Researcher: The binder covers a mostly helical surface on a DUF2059 domain-containing protein from Janthinobacterium, where hydrophobic and aromatic side chains lie among charged ones.

The target is MQAGKYYPTTLPALALCVTLACSGGNAMAQAADKAAPQASSAARHGKVKPADTANLVSHLRRVITDETNDTPPRVLNAFVAKYQQRALDAGIDDLDRQTQYVLLALYTSGKAMEQPQFIAMMKNPPASLDAFYDALHALPNTVWEAGPPLWDAQAK

The starting minibinder, 64 residues long, is LEEEVERIIDEILKEVREENRRVREEAAGGSEEAKKRAYRRVAKAALDFFYLAFVLRRIAKALS

Predicted structure:
């Protein structure tokens, strides 16, 4: 099973987090409900603001540094803005769900969003981050493997 | 508590970066099917990290 890594292949760090993070019984229910209503959905209805894209790009660069360093900043910013806007157009108006949406797009050069199973899920996207995350992970491998990451694609 | 959670998140980030580097190296030398599987693994690791960091920060705020 997990011999020297936390998770056998893709999630080595998550087992560590689960053991250390869960210390209060009420936090999970509160987090599931409160995060979604606090997003300024009215202010972000229509168009994604450049500052929100820049903020998301900054977070991405911190976490997936090696991958995003290989992508010219103009290309990365334009890609993130495009898919952040598509998420908003589909009713994903909070930054946390938008991040999940944009990450999937980044890692598949946007091809995941063209897959029938993804399109079907987005007809009524889960309203909470927890449910959205679960829905993404329920998608078949064909969605997750639909295309190469942006930084490995030929179209720069 | 929040400060300790941020330290935990940083430790997890180090592990995610190292695993993703290893998977990228594997993809560079593999077949097309191995590359697709590696890309899927890296994508899931990234989404899982962002989700987990969000959950941890949310829990830390609720408890503090």
């Amino acid at each position: 099973m997990q011999a020297g890594k936390y998770y056998p292949t893709t999630l080595p760090a998550l087992a560590l987090c689960v053991t250390l993070a869960c210390s209060g019984g009420n936090a999970m229910a509160q987090a599931a409900d409160k995060a979604a209503p606090q997003a300024s959905s009215a202010a972000r209805h229509g168009k994604v603001k450049p500052a929100d894209t820049a903020n998301l790009v900054s977070h991405l660069r911190r976490v997936i540094t090696d991958e995003t360093n290989d992508t010219p900043p103009r290309v990365l910013n334009a890609f993130v803005a495009k898919y952040q806007q598509r998420a908003l157009d589909a009713g994903i108006d909070d930054l946390d769900r938008q991040t999940q949406y944009v990450l999937l797009a980044l890692y598949t050069s946007g091809k995941a969003m063209e897959q029938p199973q993804f399109i079907a899920m987005m007809k009524n996207p889960p309203a909470s981050l927890d449910a959205f995350y679960d829905a993404l992970h329920a998608l078949p491998n064909t969605v997750w493997e639909a295309g190469p990451p942006l930084w490995d694609a030929q179209a720069k | 508590l929040e400060e300790e959670v941020e330290r935990i998140i940083d430790e997890i980030l180090k592990e995610v970066r190292e695993e993703n580097r290893r998977v990228r190296e594997e993809a560079a030398g593999g077949s097309e099917e191995a590359k697709k599987r590696a890309y899927r693994r890296v994508a899931k690791a990234a989404l899982d990290f962002f989700y987990l960091a969000f959950v941890l920060r949310r829990i830390a705020k609720a408890l503090s």

How do they meet?

Modeller: All structures and binding outcomes here are computed, with no laboratory measurements behind them. The binder's second helix lies against target V63, L103, Y107, Y133 and W144, while its first runs beside target R62 to E67.

Researcher: What does Y39R do in the first round?

Modeller: It is predicted to bind better and becomes the running best. On the second helix, tyrosine touches target P148 and P149 and hydrogen-bonds to D152. Arginine keeps only P149 as the binder shifts. Its charge may suit the acidic surroundings, but the contacts don't explain the gain.

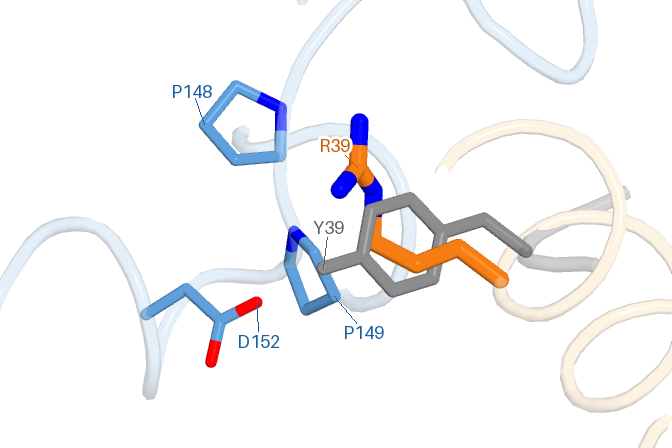
Y39R, with the old side chain gray, the new one orange, and target P148, P149 and D152 blue. Only one of the repeated predictions is pictured each time, with dashes for its possible hydrogen bonds; the description keeps to bonds found in a majority of the models.

Researcher: And F54M, farther along that helix?

Modeller: Predicted binding is better again, so the substitution stays. Methionine retains phenylalanine's contacts with target D96 and L129 and adds T99. A flexible chain may fit there more easily than a rigid ring.

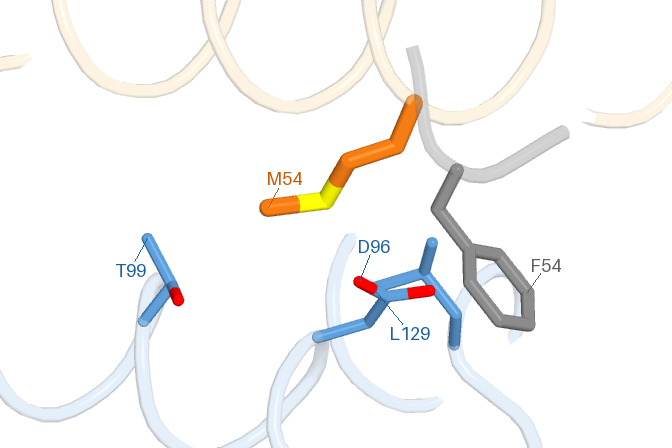
F54M beside target D96, T99 and L129.

Researcher: How does R24K+D48I+F50T fare?

Modeller: It is predicted to bind worse and is dropped. Binder K24 preserves the salt bridge to target E67, but isoleucine cannot make aspartate's hydrogen bonds to target Y133 and H137. Threonine, smaller than phenylalanine, loses target L60 and T99. Either loss could matter.

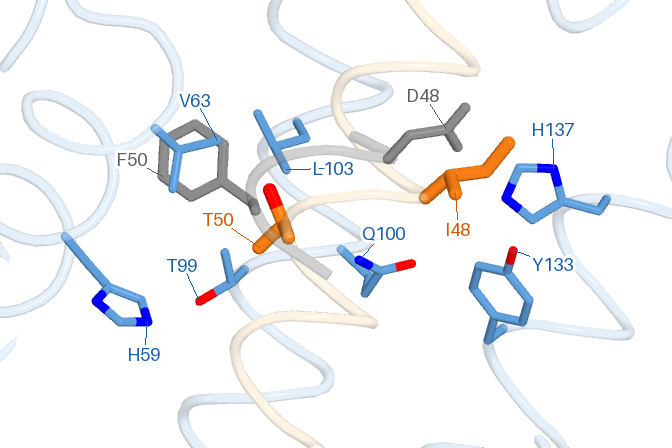
F50T and D48I with target V63, T99, L103, Y133 and H137.

Researcher: What about E11A+K44L+F50L?

Modeller: This set is predicted to bind far worse and is discarded. Binder position 11 has no lasting target contact, and position 44 still touches target H137 and W144. Leucine at 50 trades target L60 and L103 for Q100, while binder L47 loses its backbone hydrogen bond to that glutamine. This round alone cannot assign the blame.

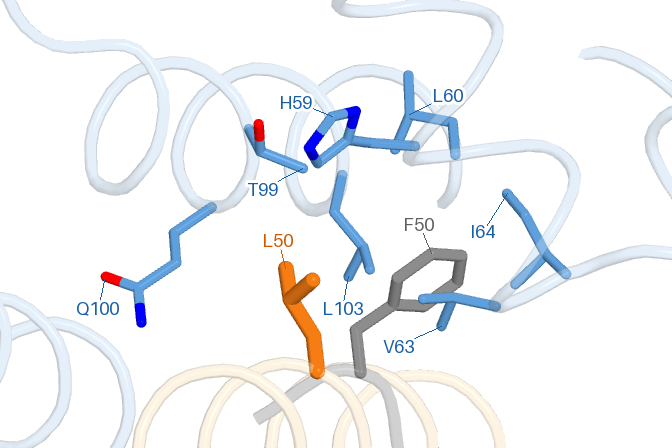
F50L among target L60, V63, T99, Q100 and L103.

Researcher: What comes of A28K+A46Y+F49Y?

Modeller: The trio is predicted to bind better and becomes the running best. Where alanine reaches only target Y107, binder Y46 also covers target V63 and I64. Binder position 49 stays against target V63, and position 28, in the loop, has no steady partner. Burying more hydrophobic surface plausibly helps, though no substitution is isolated.

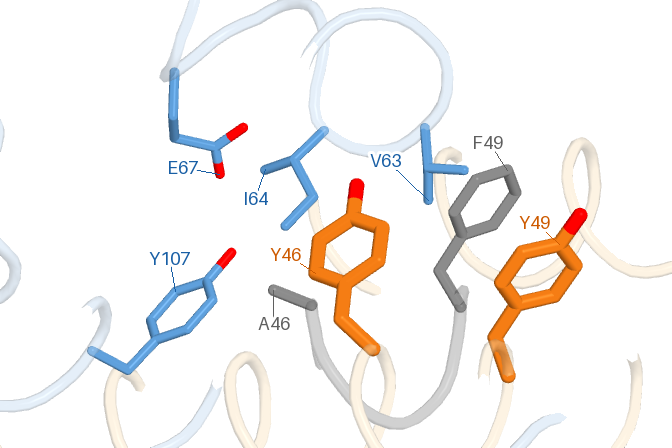
A46Y and F49Y near target V63, I64 and Y107.

Researcher: Does Y51W change anything?

Modeller: Predicted binding is about the same, so tyrosine stays. Both rings rest on target L129 and Y133 and donate a hydrogen bond to D130. Tryptophan also reaches target V18 and A21, without evident benefit.

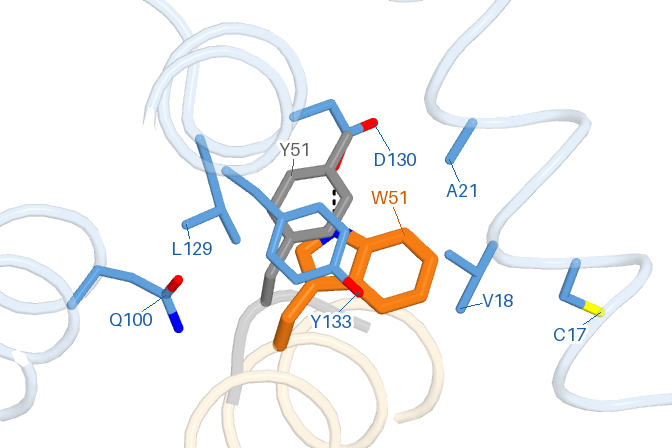
Y51W with target V18, A21, L129, D130 and Y133.

Researcher: And I12M+E19Q+Y46Q?

Modeller: The prediction is level, and the running best stands. Binder positions 12 and 19 make no steady contact before or after. Glutamine at 46 loses target V63 but holds I64 and Y107, suggesting that a ring is not essential there.

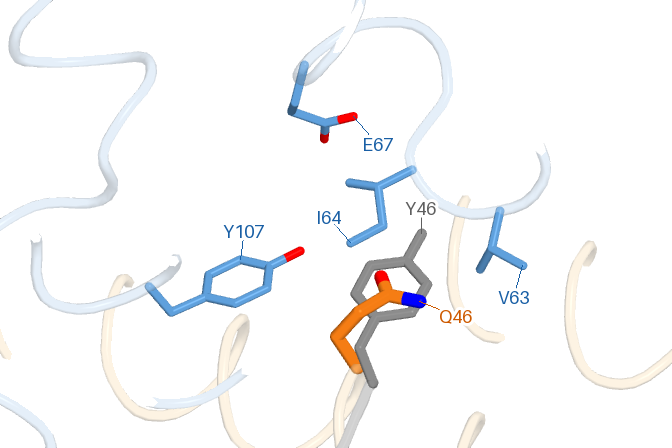
Y46Q beside target V63, I64 and Y107.

Researcher: What happens with I8L, on the first helix?

Modeller: It is predicted to bind about equally and is not kept. Neither isomer engages the target. In the shifted pose, binder R17 gains a hydrogen bond to target T65, to no clear advantage.

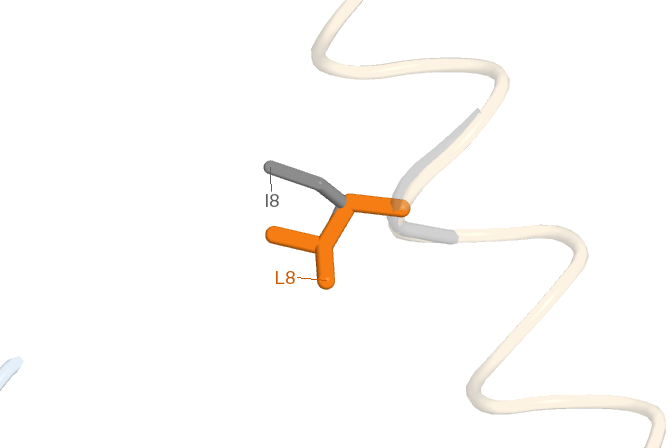
I8L, with the old binder laid onto the new pose and no target residue close enough to draw.

Researcher: How about I59M?

Modeller: Modelled binding hardly changes, so isoleucine remains. This position lies toward the end of the second helix, where neither hydrophobic side chain settles against the target.

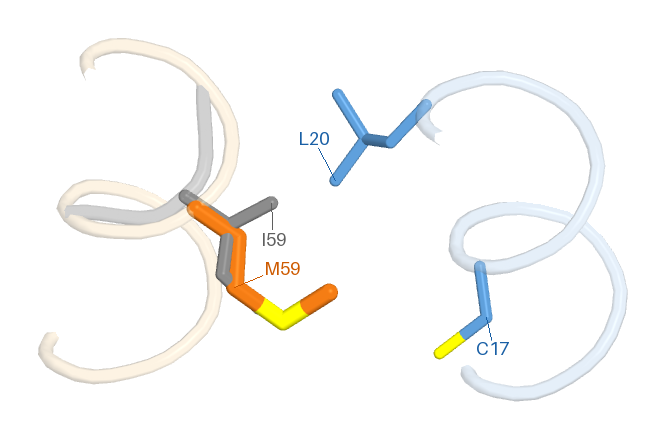
I59M near target C17 and L20, with the old binder laid onto the new pose.

Researcher: What does F50W do?

Modeller: It is predicted to bind far worse, and phenylalanine stays. Tryptophan keeps target H59, L60, V63, T99 and L103, losing only I64. That seems too little to explain the drop, so I infer that the larger ring fits poorly in a site matched to phenylalanine's shape.

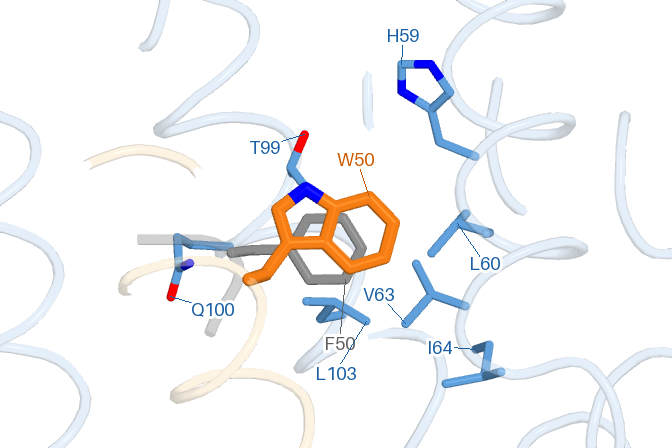
F50W among target H59, L60, V63, I64, T99 and L103.

Researcher: And K44L by itself?

Modeller: Predicted binding is essentially unchanged, and lysine is retained. Both side chains lie against target H137 and W144, so the charge appears dispensable. Binder L47 again loses its backbone hydrogen bond, with no net cost. This points toward F50L as the trouble in E11A+K44L+F50L, although the surrounding design differs.

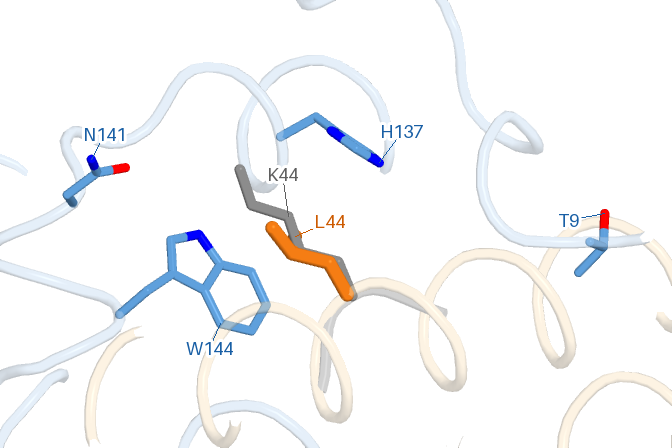
K44L beside target H137, N141 and W144.

Researcher: What is the effect of L63Y?

Modeller: It is predicted to bind much as before and is left out. At this tip of the second helix, neither leucine nor tyrosine finds a lasting partner on the target.

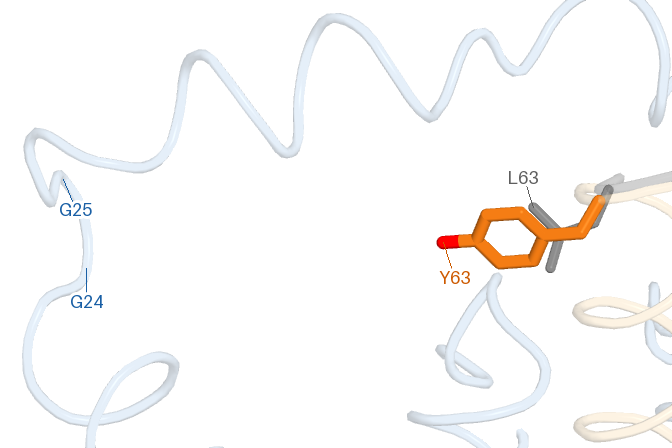
L63Y near target G24 and G25.

Researcher: How does L47N turn out?

Modeller: Worse binding is predicted, so leucine stays. Asparagine hydrogen-bonds to target Q100 and H137 and still touches Y133 and W144, but gives up L103. Binder F50 also slips off target I64. The polar bonds probably cannot repay the lost hydrophobic packing and the cost of taking an amide out of water.

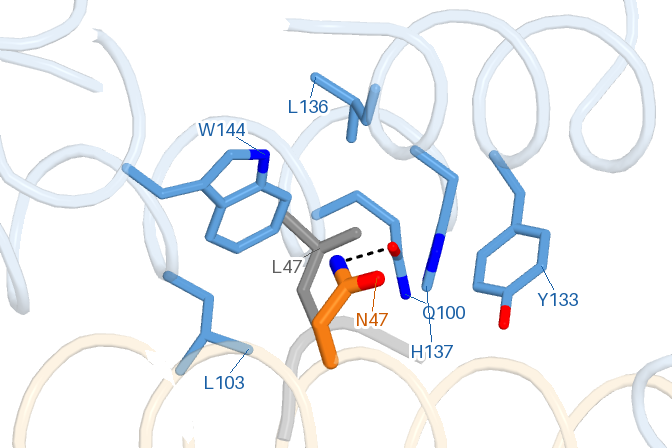
L47N among target Q100, L103, Y133, H137 and W144.

Researcher: What about E15S?

Modeller: The predictions show no real difference, and glutamate remains. Neither side chain holds onto the target from this first-helix position, so the charge seems unimportant to the interface.

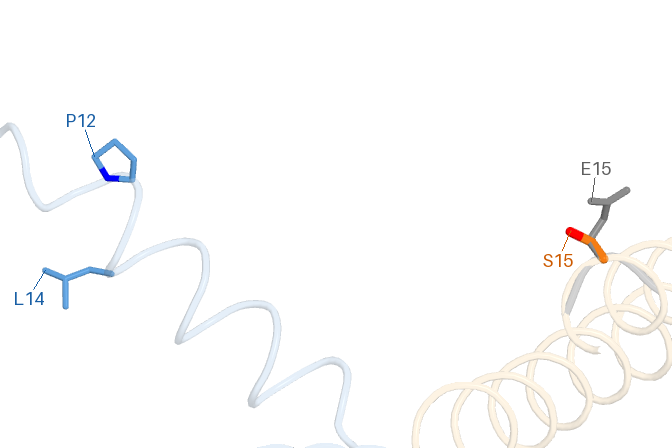
E15S near target P12 and L14.

Researcher: And R58Y?

Modeller: It is predicted to bind about as well as the running best, which stands. Arginine only grazes target L129 and tyrosine makes no steady contact, so there is apparently little to lose.

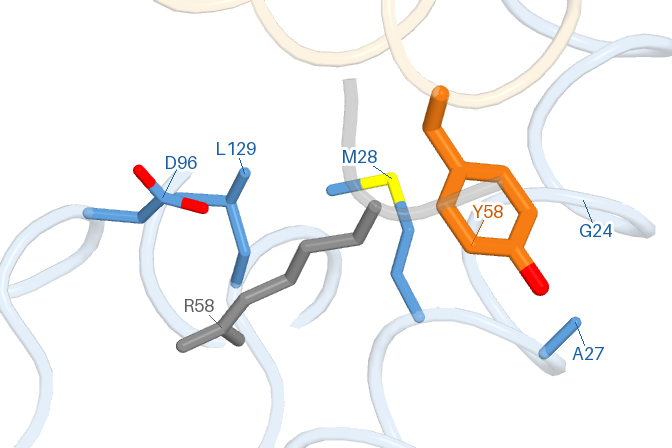
R58Y with target M28, D96 and L129.

Researcher: Where does V42S+Y46K+M54F land?

Modeller: The combination is predicted to bind worse and is set aside. Serine replaces valine's packing against target Y107 with a hydrogen bond. Lysine keeps tyrosine's partners and adds contacts including a salt bridge to target E67, yet binder R17 loses its hydrogen bonds to the target backbone. M54F gives up target T99 and reverses an earlier gain, so it may contribute.

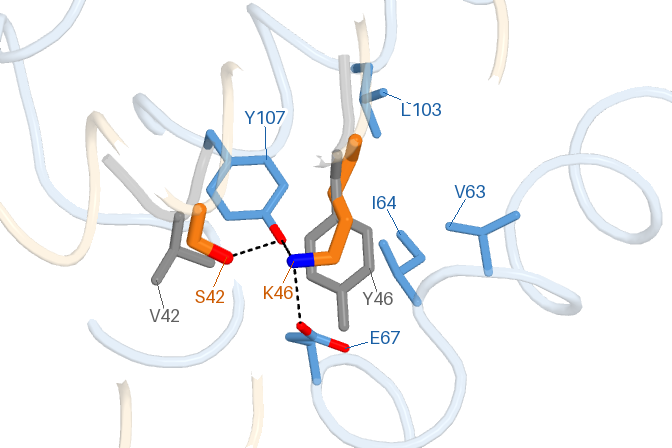
Y46K and V42S with target V63, I64, E67, L103 and Y107.

Researcher: What follows from Y51E?

Modeller: Predicted binding is worse, and tyrosine is kept. Glutamate still touches target L129 and Y133, but replaces the hydrogen bond to D130 with a nearby like charge. Repulsion and loss of the ring are likely causes, consistent with tryptophan being tolerated.

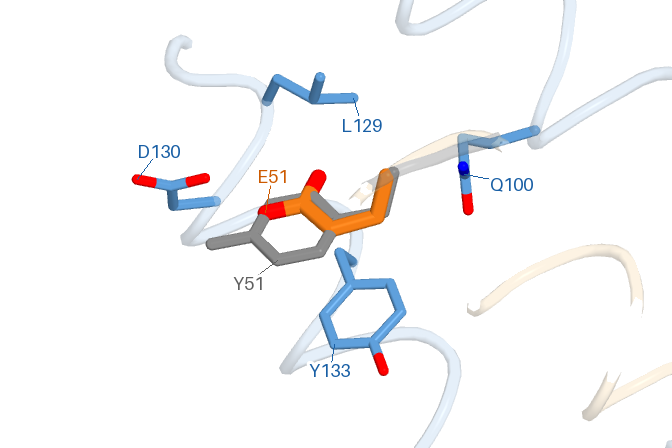
Y51E beside target L129, D130 and Y133, with the old binder laid onto the new pose.

Researcher: And Y46K alone?

Modeller: It is predicted to bind worse and is not adopted. Lysine keeps target Y107 and forms salt bridges with D66 and E67, but leaves V63 and I64. Binder R21 and R24 meanwhile lose their bridges to target D66. The new charge may simply displace existing pairs while sacrificing hydrophobic cover.

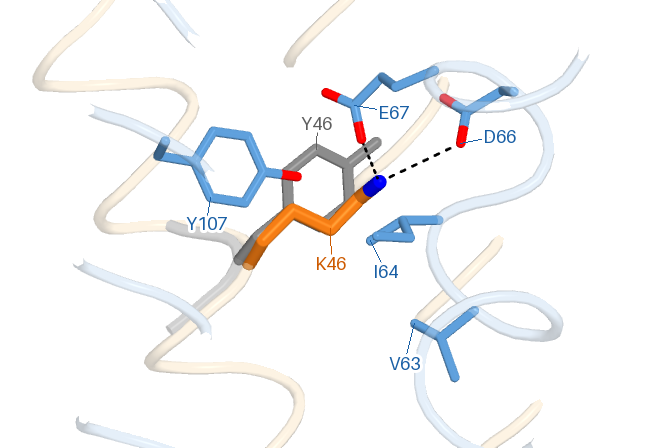
Y46K with target V63, I64, D66, E67 and Y107.

Researcher: Which design is best overall?

Modeller: The one carrying A28K+Y39R+A46Y+F49Y+F54M, which is predicted to bind far better than the start, with a confidently modelled interface.

Its sequence is LEEEVERIIDEILKEVREENRRVREEAKGGSEEAKKRARRRVAKAYLDYFYLAMVLRRIAKALS

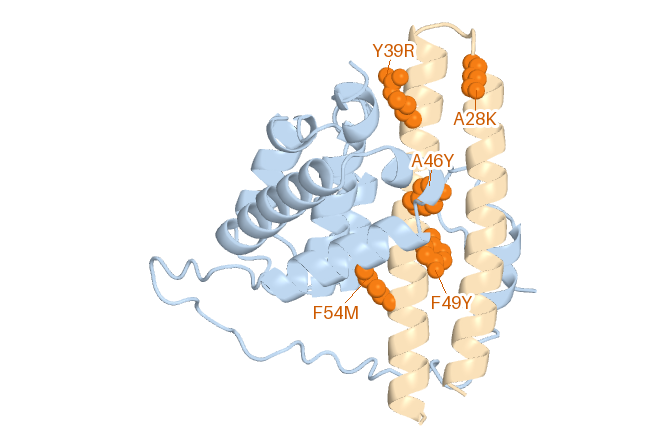
The whole final complex, with the target pale blue, the binder pale orange and side chains that differ from the start as orange spheres.

Researcher: What does this target want from a binder?

Modeller: The predictions favor a closely fitted hydrophobic face on the second helix. That means phenylalanine at 50 against target L60, V63, I64 and L103, leucine at 47 against target L103, Y133 and W144, and an aromatic hydrogen-bond donor at 51 for target D130. They prefer methionine to phenylalanine at 54 and arginine to tyrosine at 39. Position 46 suits a neutral side chain spanning target I64 and Y107, such as tyrosine or apparently glutamine.

Around that core, binder D48 hydrogen-bonds to target Y133 and H137, and binder arginines pair with target D66, E67 and E145, though no round isolates their worth. The predictions argue against tryptophan at 50 and probably smaller residues too, as well as asparagine at 47, glutamate at 51 and lysine at 46. Single substitutions away from the interface change little, and extra polar bonds do not appear to compensate for lost packing.